# Design review: a nanobody against a DUF424 family protein

## The target, the start and the site

The target is a DUF424 family protein from Candidatus Thermoplasmatota. The binder is a nanobody, a single antibody domain that reaches its target mainly through three loops, CDR1, CDR2 and CDR3. Residues are numbered sequentially along each chain as shown.

Target sequence: MNQEGGDTVSQAKKICIKMYVVGNEIMVAACDAELVGKTLKDGDINFKVSKDFYYDIQGDMKMLEEHLQKATIANLVGERCVKCGVEMGLIMEENILIIDGVPHAQFALMI

Starting binder sequence: DVQLQASGGGSVQAGGSLRLSCVASQNILFSNPMGWYRQVPGSQRERVALIGIALTAIAGSVEGRFTISRDNAKNSIYLQMNNLKPEDSAVYYCRALVGRYYWGQGTQVTVSS

Co-folded model of the target and the binder:
């Protein structure tokens, strides 16, 4: 059994992903895994990180990138998921909403 | 581009009701939050209400009087405004986020004493 004497970052932090195919659209809903099931509240904003919407599989950031490459629409919650969208050039930073300290962003491709 | 068409404004006496509608040119309600904002001359637009799959919001100043709803089949959101007060007079704007913010044309609401 490995000793846990400190915080290590040797394992990839997990995210939750659910993919939806509706007609010609591919939507990816993704959130940082620790957020699943939480309700984020910020003033009058109520944001429910529901398992039914965000969770089909659990994966790492590489898996998220692969899903986002296919996505025509995405709904991202959490610092890691949103940062991934920003780094891929899919999310503009000015369009990030901060809710209870948690970033949320969406994109849709214009075709 | 996404086009948003807001309607339903008008003049009403205090205590009256109006229902605003906003129709999107394409089906975006499934995956994107939309909302209502209002502006009086000389002020910034203020958020009145938001609706999305995961997100809802209603400004404290209108809570209990205004209700936001959506109809996915009609690509529309609505703002039911009850018990209107003169301070609710403003131009009301519909907004959607689809990669960027898209604004509808405003619809004037005027509430007289």
């Amino acid at each position: 059994m490995n000793q846990e004497g400190g915080d290590t970052v040797s394992q990839a932090k997990k995210i939750c992903i659910k993919m939806y195919v509706v007609g010609n659209e591919i939507m990816v809903a993704a959130c940082d895994a620790e957020l699943v099931g939480k309700t984020l509240k910020d003033g009058d904003i109520n944001f429910k990180v529901s398992k039914d919407f965000y969770y089909d599989i659990q994966g790492d950031m590489k898996m998220l990138e692969e899903h986002l490459q296919k996505a025509t629409i995405a709904n991202l919650v959490g610092e890691r998921c949103v940062k991934c969208g920003v780094e891929m050039g899919l999310i503009m930073e000015e369009n990030i909403l901060i809710i209870d300290g948690v970033p949320h962003a969406q994109f849709a491709l214009m075709i | 581009d996404v086009q948003l068409q807001a309607s339903g404004g008008g003049s009403v006496q205090a205590g009256g009701s109006l229902r605003l509608s906003c129709v999107a040119s394409q089906n975006i309600l499934f995956s994107n939050p939309m909302g209502w904002y209002r502006q009086v001359p000389g002020s910034q637009r203020e958020r009145v209400a938001l609706i999305g799959i995961a997100l809802t919001a209603i400004a404290g100043s209108v809570e209990g009087r205004f209700t936001i709803s959506r109809d996915n089949a009609k690509n529309s959101i609505y703002l039911q405004m009850n018990n209107l007060k003169p301070e609710d007079s403003a131009v009301y704007y519909c907004r959607a986020l689809v990669g960027r913010y898209y604004w509808g044309q405003g619809t004037q609401v005027t509430v007289s004493s």

Every structure here is a computed model, and every effect on binding is a computed judgement of the interface; nothing was measured in a laboratory.

The site on the target is mostly strand surface. Target residues Asp44 to Lys48 form an edge that the binder's CDR2 runs along, with target Phe53 and Tyr54 on a helix close by. Target Tyr20, Val22, Met27 and Ile73 make a greasy patch facing CDR1. Target Gln106, Ala108 and Met110 lie between CDR1 and CDR3, and target Asn95 sits in a loop near the tip of CDR3.

In the starting model, binder Ala54 and Thr56 paired backbone to backbone with target Lys48 and Asn46. Binder Leu55 sat against target Ile45 and Phe47, and binder Arg47 formed a salt bridge with target Asp44. Binder Phe30 rested on target Met27, while binder Val98 covered target Ala108 and Met110. Each trial below changed the best design so far.

## The CDR3 tip and the middle of CDR2

Trial 1 was Tyr101Trp, in CDR3. The way I see it, this mutation was a predicted loss for binding, so the starting design stayed in place. Tyr101 had packed against target Asn95. With tryptophan there, the model no longer settled on a trustworthy placement, so no new contacts can be read. The larger ring may have been too bulky for this spot.

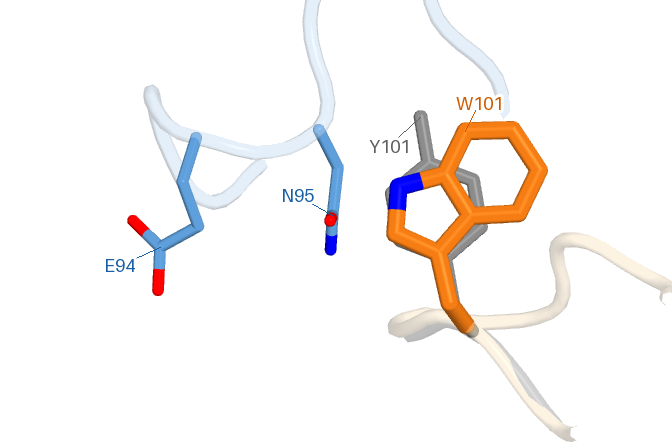
Close-up of Tyr101Trp laid onto the earlier design's pose, with the old side chain gray, the new one orange, and target residues Glu94 and Asn95 blue. In every panel, a dashed line is a polar contact in that particular model; only those that persist from model to model count as bonds in the text.

Trial 2 was Leu55Phe, in the middle of CDR2. I'd call it a predicted loser for binding the target, and it was not carried forward. Leu55 had nestled against target Ile45 and Phe47. Phenylalanine is also greasy, but it is bigger and flatter, and the binding pose became unreliable. Size, rather than loss of hydrophobic character, is the likelier problem.

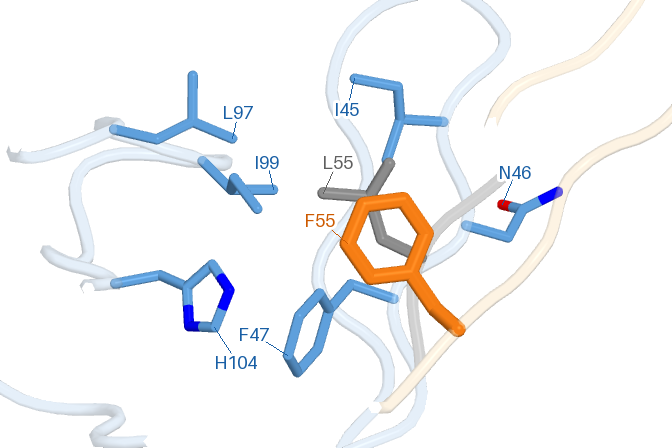
Close-up of Leu55Phe with target residues Ile45, Asn46, Phe47, Leu97, Ile99 and His104.

Trial 3 was Leu55Arg, at the same position. With the best design so far as the baseline, it kept predicted affinity for the target about level, and the starting design was retained. The binder shifted to a different pose, in which Arg55 only grazed target Ala108 and Met110. The result therefore says little about whether arginine suits leucine's original place beside target Ile45 and Phe47.

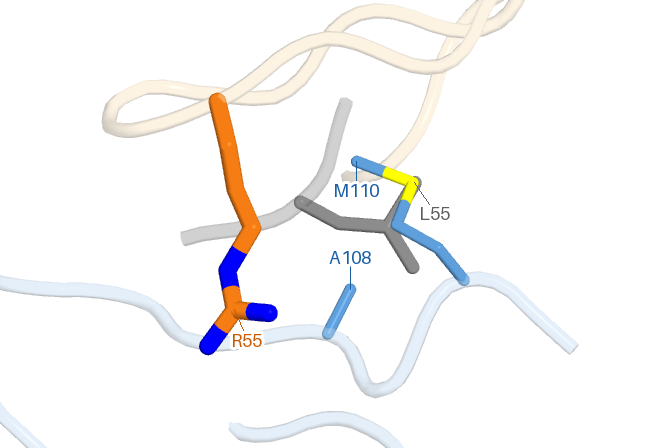
Close-up of Leu55Arg with the old binder laid onto the new pose, showing target residues Ala108 and Met110.

Trial 4 was Arg100Lys, in CDR3. The way I see it, this was a predicted non-event for binding, and the mutation was not kept. Both side chains made only slight contact with target Asn95. Lysine keeps the positive charge, and with so little contact at stake, a small effect is unsurprising.

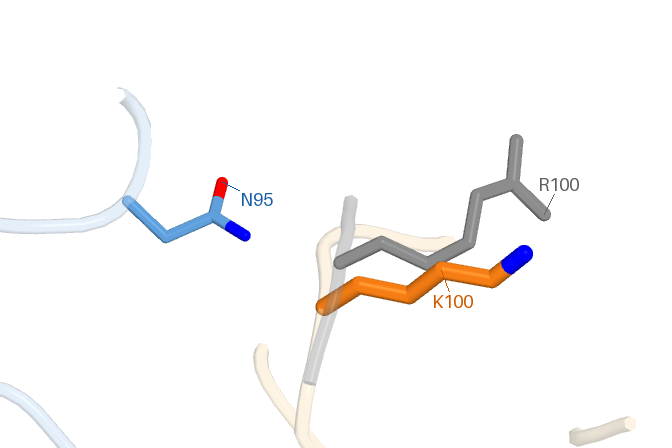
Close-up of Arg100Lys beside target residue Asn95.

## The far end of CDR2, with returns to its middle and to CDR3

Trial 5 was Ile58Leu, near the end of CDR2. I'd call it a predicted loser for binding the target, and the best design so far did not change. Ile58 had only brushed target Asp44, yet the leucine version gave no dependable pose. Leucine is as greasy as isoleucine and much the same size, so the recorded contact does not explain the setback.

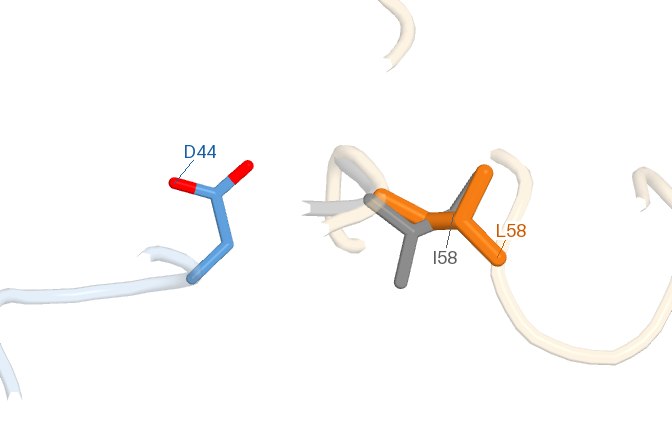
Close-up of Ile58Leu laid onto the earlier design's pose, with target residue Asp44.

Trial 6 was Ile58Tyr. With the best design so far as the baseline, it lowered predicted affinity for the target and was dropped. The same light touch on target Asp44 was the starting point, and again the model could not place the binder with confidence. Tyrosine is larger and more polar than isoleucine, but since leucine also failed here, the contacts alone leave the cause open.

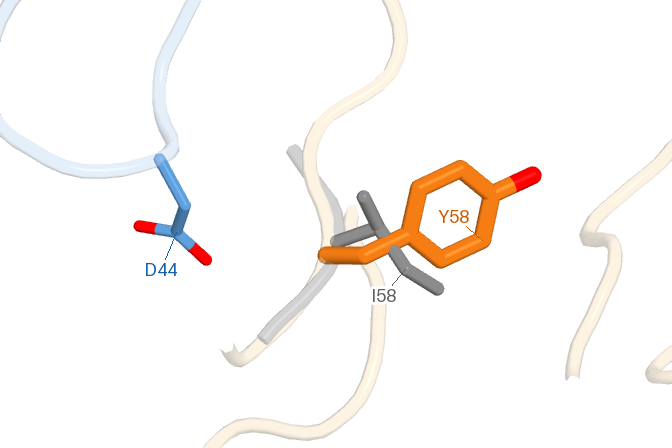
Close-up of Ile58Tyr laid onto the earlier design's pose, with target residue Asp44.

Trial 7 was Leu55Asn, back in the middle of CDR2. The way I see it, this was a predicted loss for binding, and leucine stayed. The side chain facing target Ile45 and Phe47 became short and polar, and the pose lost its reliability. Asparagine probably offers too little greasy surface to these two neighbors.

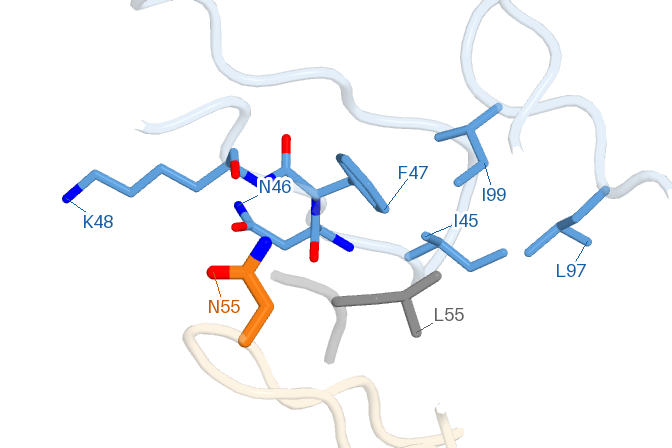
Close-up of Leu55Asn laid onto the earlier design's pose, with target residues Ile45, Asn46, Phe47, Lys48, Leu97 and Ile99.

Trial 8 was Tyr101Asn, in CDR3. I'd call it neutral for predicted binding to the target, and tyrosine was retained. Asn101 made no lasting contact with the target, and the packing of binder Leu97 on target Asn95 disappeared as well. That the prediction held level suggests that neither contact with Asn95 was carrying much of the interface.

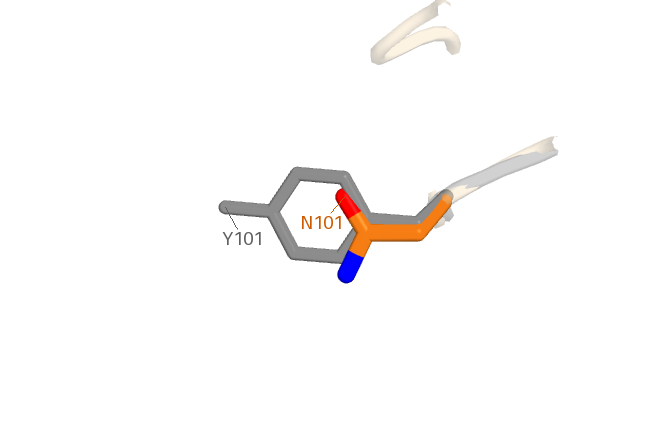
Close-up of Tyr101Asn with the old binder laid onto the new pose, where no target residue is close enough to be drawn.

Trial 9 was Ala59Asp, at the end of CDR2. With the best design so far as the baseline, it lowered predicted affinity for the target, and alanine remained. Ala59 had lightly touched target Asp44. Placing a second negative charge near that aspartate would be expected to cause repulsion, and the model found no convincing pose.

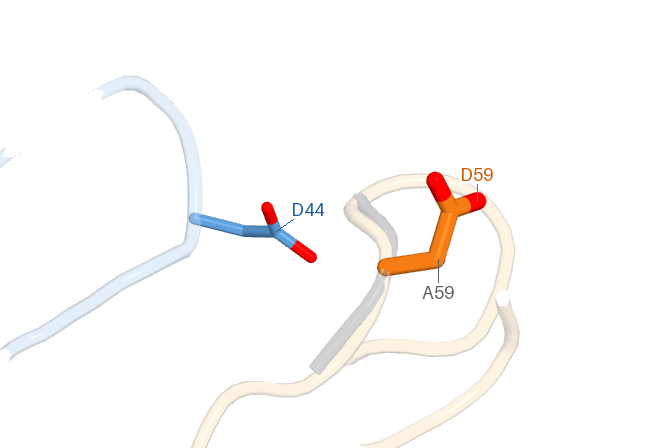
Close-up of Ala59Asp laid onto the earlier design's pose, with target residue Asp44.

Trial 10 was Ala59Val. The way I see it, this was a predicted non-event for binding, and it was not adopted. Valine made the same marginal contact with target Asp44 as alanine had. A modest, uncharged side chain appears to be tolerated here, without adding anything visible.

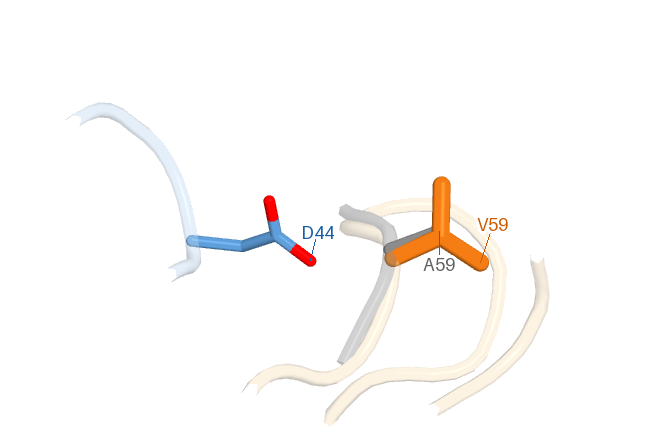
Close-up of Ala59Val beside target residue Asp44.

## Across CDR2 and into CDR1

Trial 11 was Ala54Thr, in CDR2. I'd call it a predicted winner for binding the target, and it became the best design so far. Ala54 had packed on target Phe47 alone; Thr54 reached target Phe53 and Tyr54 as well. The backbone pairing with target Lys48 was preserved. The slightly larger side chain probably helped by covering more of this aromatic cluster.

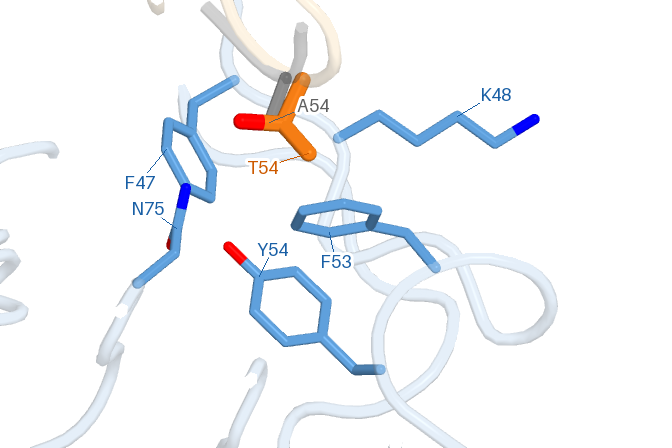
Close-up of Ala54Thr with target residues Phe47, Lys48, Phe53, Tyr54 and Asn75.

Trial 12 was Leu29Val, in CDR1, made on the design carrying Thr54. With that design as the baseline, it sharply lowered predicted affinity for the target and was rejected. Leu29 had made only faint contact with target Val22. Valine is shorter and would reach less far, but so slight a contact does not account for so large a drop, or for the loss of a credible pose.

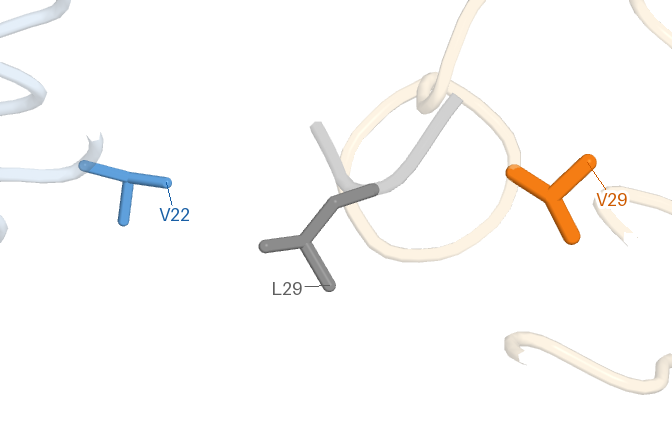
Close-up of Leu29Val laid onto the earlier design's pose, with target residue Val22.

Trial 13 was Leu55Trp, in CDR2. The way I see it, this was a large predicted loss for binding, so leucine stayed once more. Tryptophan is far bulkier than the leucine that had fitted against target Ile45 and Phe47, and the model gave no pose worth trusting. Crowding is the natural inference, in line with the phenylalanine result.

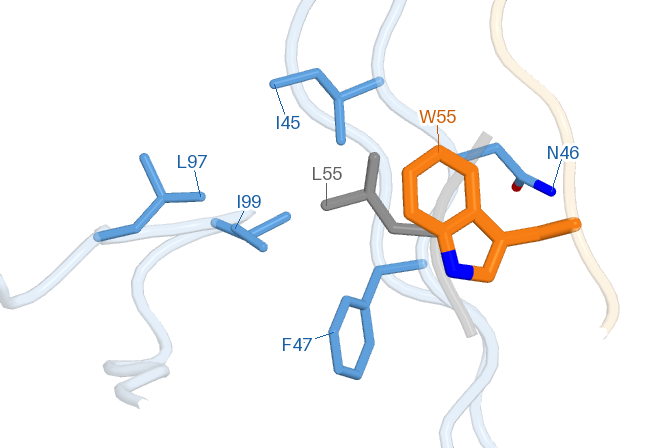
Close-up of Leu55Trp laid onto the earlier design's pose, with target residues Ile45, Asn46, Phe47, Leu97 and Ile99.

Trial 14 was Asn32Ser, in CDR1. I'd call it neutral for predicted binding to the target, and asparagine was kept. The backbone of Asn32 had hydrogen-bonded to target Gln106; Ser32 merely skimmed that residue. Losing this one bond did not noticeably move the prediction, and the contacts do not show what made up for it.

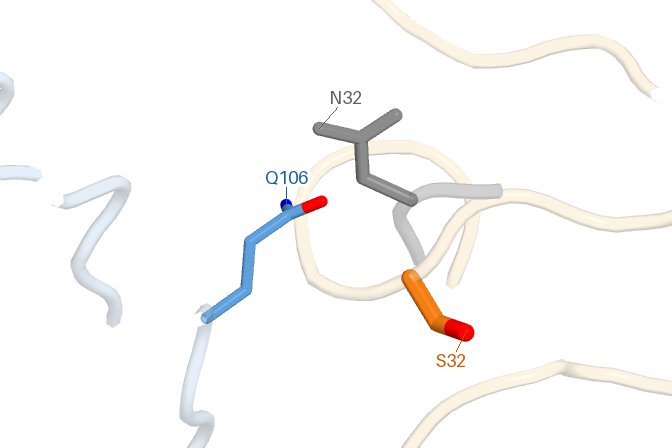
Close-up of Asn32Ser with the old binder laid onto the new pose, showing target residue Gln106.

Trial 15 was Phe30Met, also in CDR1. With the best design so far as the baseline, it greatly lowered predicted affinity for the target, and phenylalanine remained. Phe30 had been packed among target Tyr20, Val22, Met27 and Ile73. Methionine is greasy too, but it lacks the broad aromatic ring that probably fills this patch, and confidence in the pose collapsed.

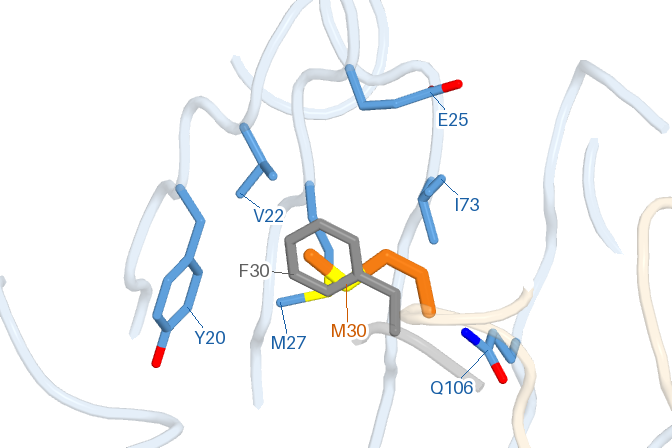
Close-up of Phe30Met with target residues Tyr20, Val22, Glu25, Met27, Ile73 and Gln106.

Trial 16 was Pro33Leu, in CDR1. The way I see it, this was a predicted gain for binding, and it joined Ala54Thr in the best design so far. Pro33 had no lasting contact in the preceding model, and Leu33 itself only lightly met target Leu97 and Gln106. The clearer changes were nearby: binder Leu29 now packed on target Val22, and the backbone of binder Phe30 hydrogen-bonded to target Gln106. The benefit may therefore have come largely through the rest of CDR1.

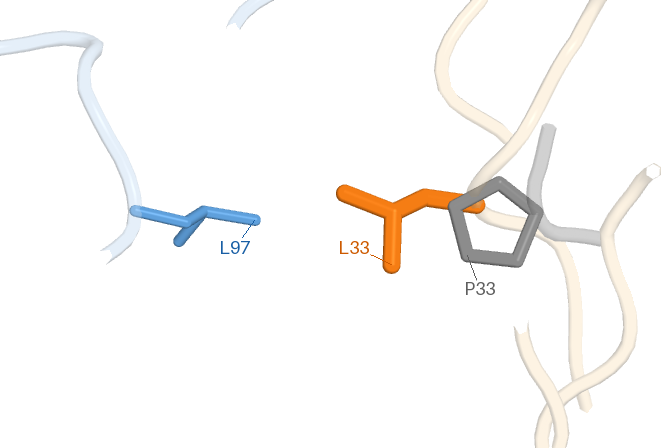
Close-up of Pro33Leu with target residue Leu97.

## The CDR2 edge, CDR3 and the CDR1 tip

Trial 17 was Ala57Val, in CDR2, made on the design with Thr54 and Leu33. I'd call it a clear predicted loser for binding the target, by a large margin, and alanine stayed. Ala57 had packed closely on target Asp44 and Ile45. Valine adds only a little bulk, but there may be no room for it, and the pose ceased to be dependable.

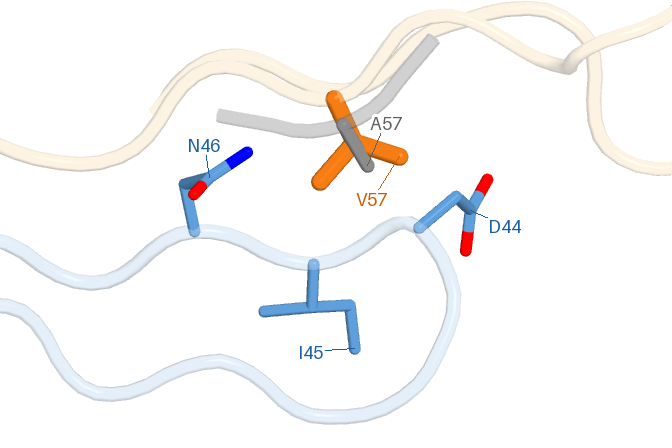
Close-up of Ala57Val laid onto the earlier design's pose, with target residues Asp44, Ile45 and Asn46.

Trial 18 was Leu97Ile, in CDR3. With the best design so far as the baseline, it kept predicted affinity for the target about level and was not carried forward. Both side chains were greasy, similar in size and barely in contact with target Gln106. Binder Leu29 lost its packing on target Val22, but without a visible penalty.

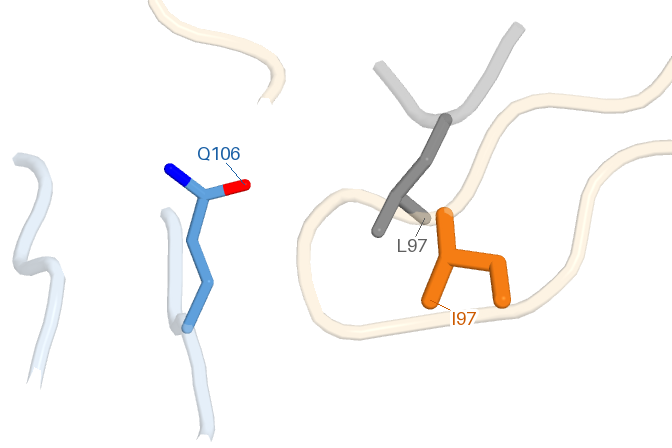
Close-up of Leu97Ile beside target residue Gln106.

Trial 19 was Ser31Met, in CDR1. The way I see it, this was a large predicted gain for binding, and it became the best design so far. Ser31 had just touched target Gln106; Met31 lightly touched both Gln106 and target Met110. In CDR3, binder Val98 gained packing on Gln106, and binder Gly99 gained a backbone-to-backbone hydrogen bond with it. A longer, greasier side chain may have helped these loops settle around Gln106, although its own contacts are too light to explain the whole gain.

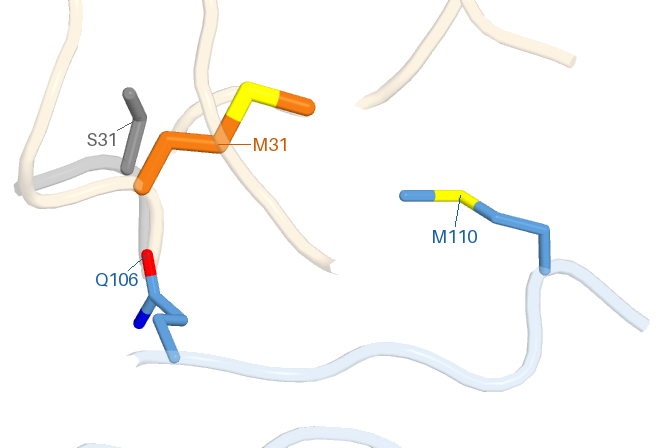
Close-up of Ser31Met with target residues Gln106 and Met110.

## What this target wants from a binder

The overall best design carries Ala54Thr + Pro33Leu + Ser31Met and was predicted to bind far better than the start.

Final binder sequence: DVQLQASGGGSVQAGGSLRLSCVASQNILFMNLMGWYRQVPGSQRERVALIGITLTAIAGSVEGRFTISRDNAKNSIYLQMNNLKPEDSAVYYCRALVGRYYWGQGTQVTVSS

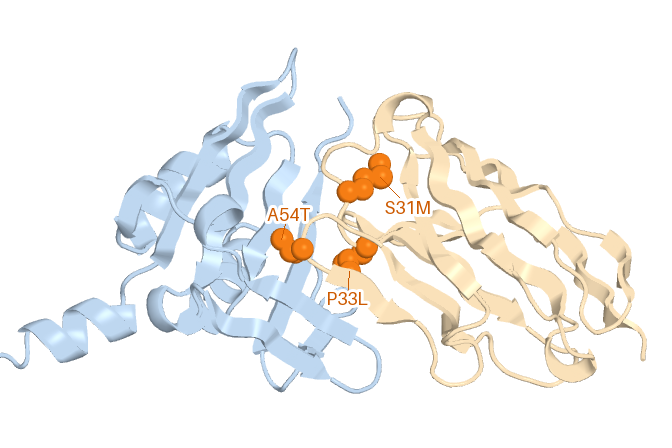
The whole final complex, with the target pale blue, the binder pale orange, and the side chains that differ from the start shown as orange spheres.

The predictions favor a CDR2 that lies along the target's Asp44 to Lys48 edge with close-fitting side chains. Position 55 wants leucine against target Ile45 and Phe47: phenylalanine, tryptophan and asparagine all fared worse, and arginine held level only in another pose. Position 57 wants alanine, since even valine was costly. Position 54 favors threonine, which spreads over target Phe47, Phe53 and Tyr54.

Toward the end of CDR2, keep isoleucine at position 58, though the reason is unclear. At position 59, stay small or modest and uncharged, and avoid a negative charge facing target Asp44. Binder Arg47 pairs with that same aspartate in the final model; it was never varied, so keeping it is a sensible default rather than a tested lesson.

In CDR1, position 30 wants phenylalanine in the patch formed by target Tyr20, Val22, Met27 and Ile73. Position 29 favors leucine over valine. Leucine at 33 and methionine at 31 were each favored, apparently as much through neighboring contacts as through their own. Asparagine at 32 tolerated serine before those two changes arrived; in the final model it hydrogen-bonds to target His104 and Gln106, so that tolerance may no longer hold.

In CDR3, the final model places binder Val98 and Gly99 against target Gln106, with Val98 also covering Ile73, Ala108 and Met110. Neither was varied. Around them there is more freedom: lysine at 100, isoleucine at 97 and asparagine at 101 all held level, while tryptophan at 101 did not. The predictions favor leaving the CDR3 tip free of extra bulk and putting the effort into CDR1 and the snug middle of CDR2.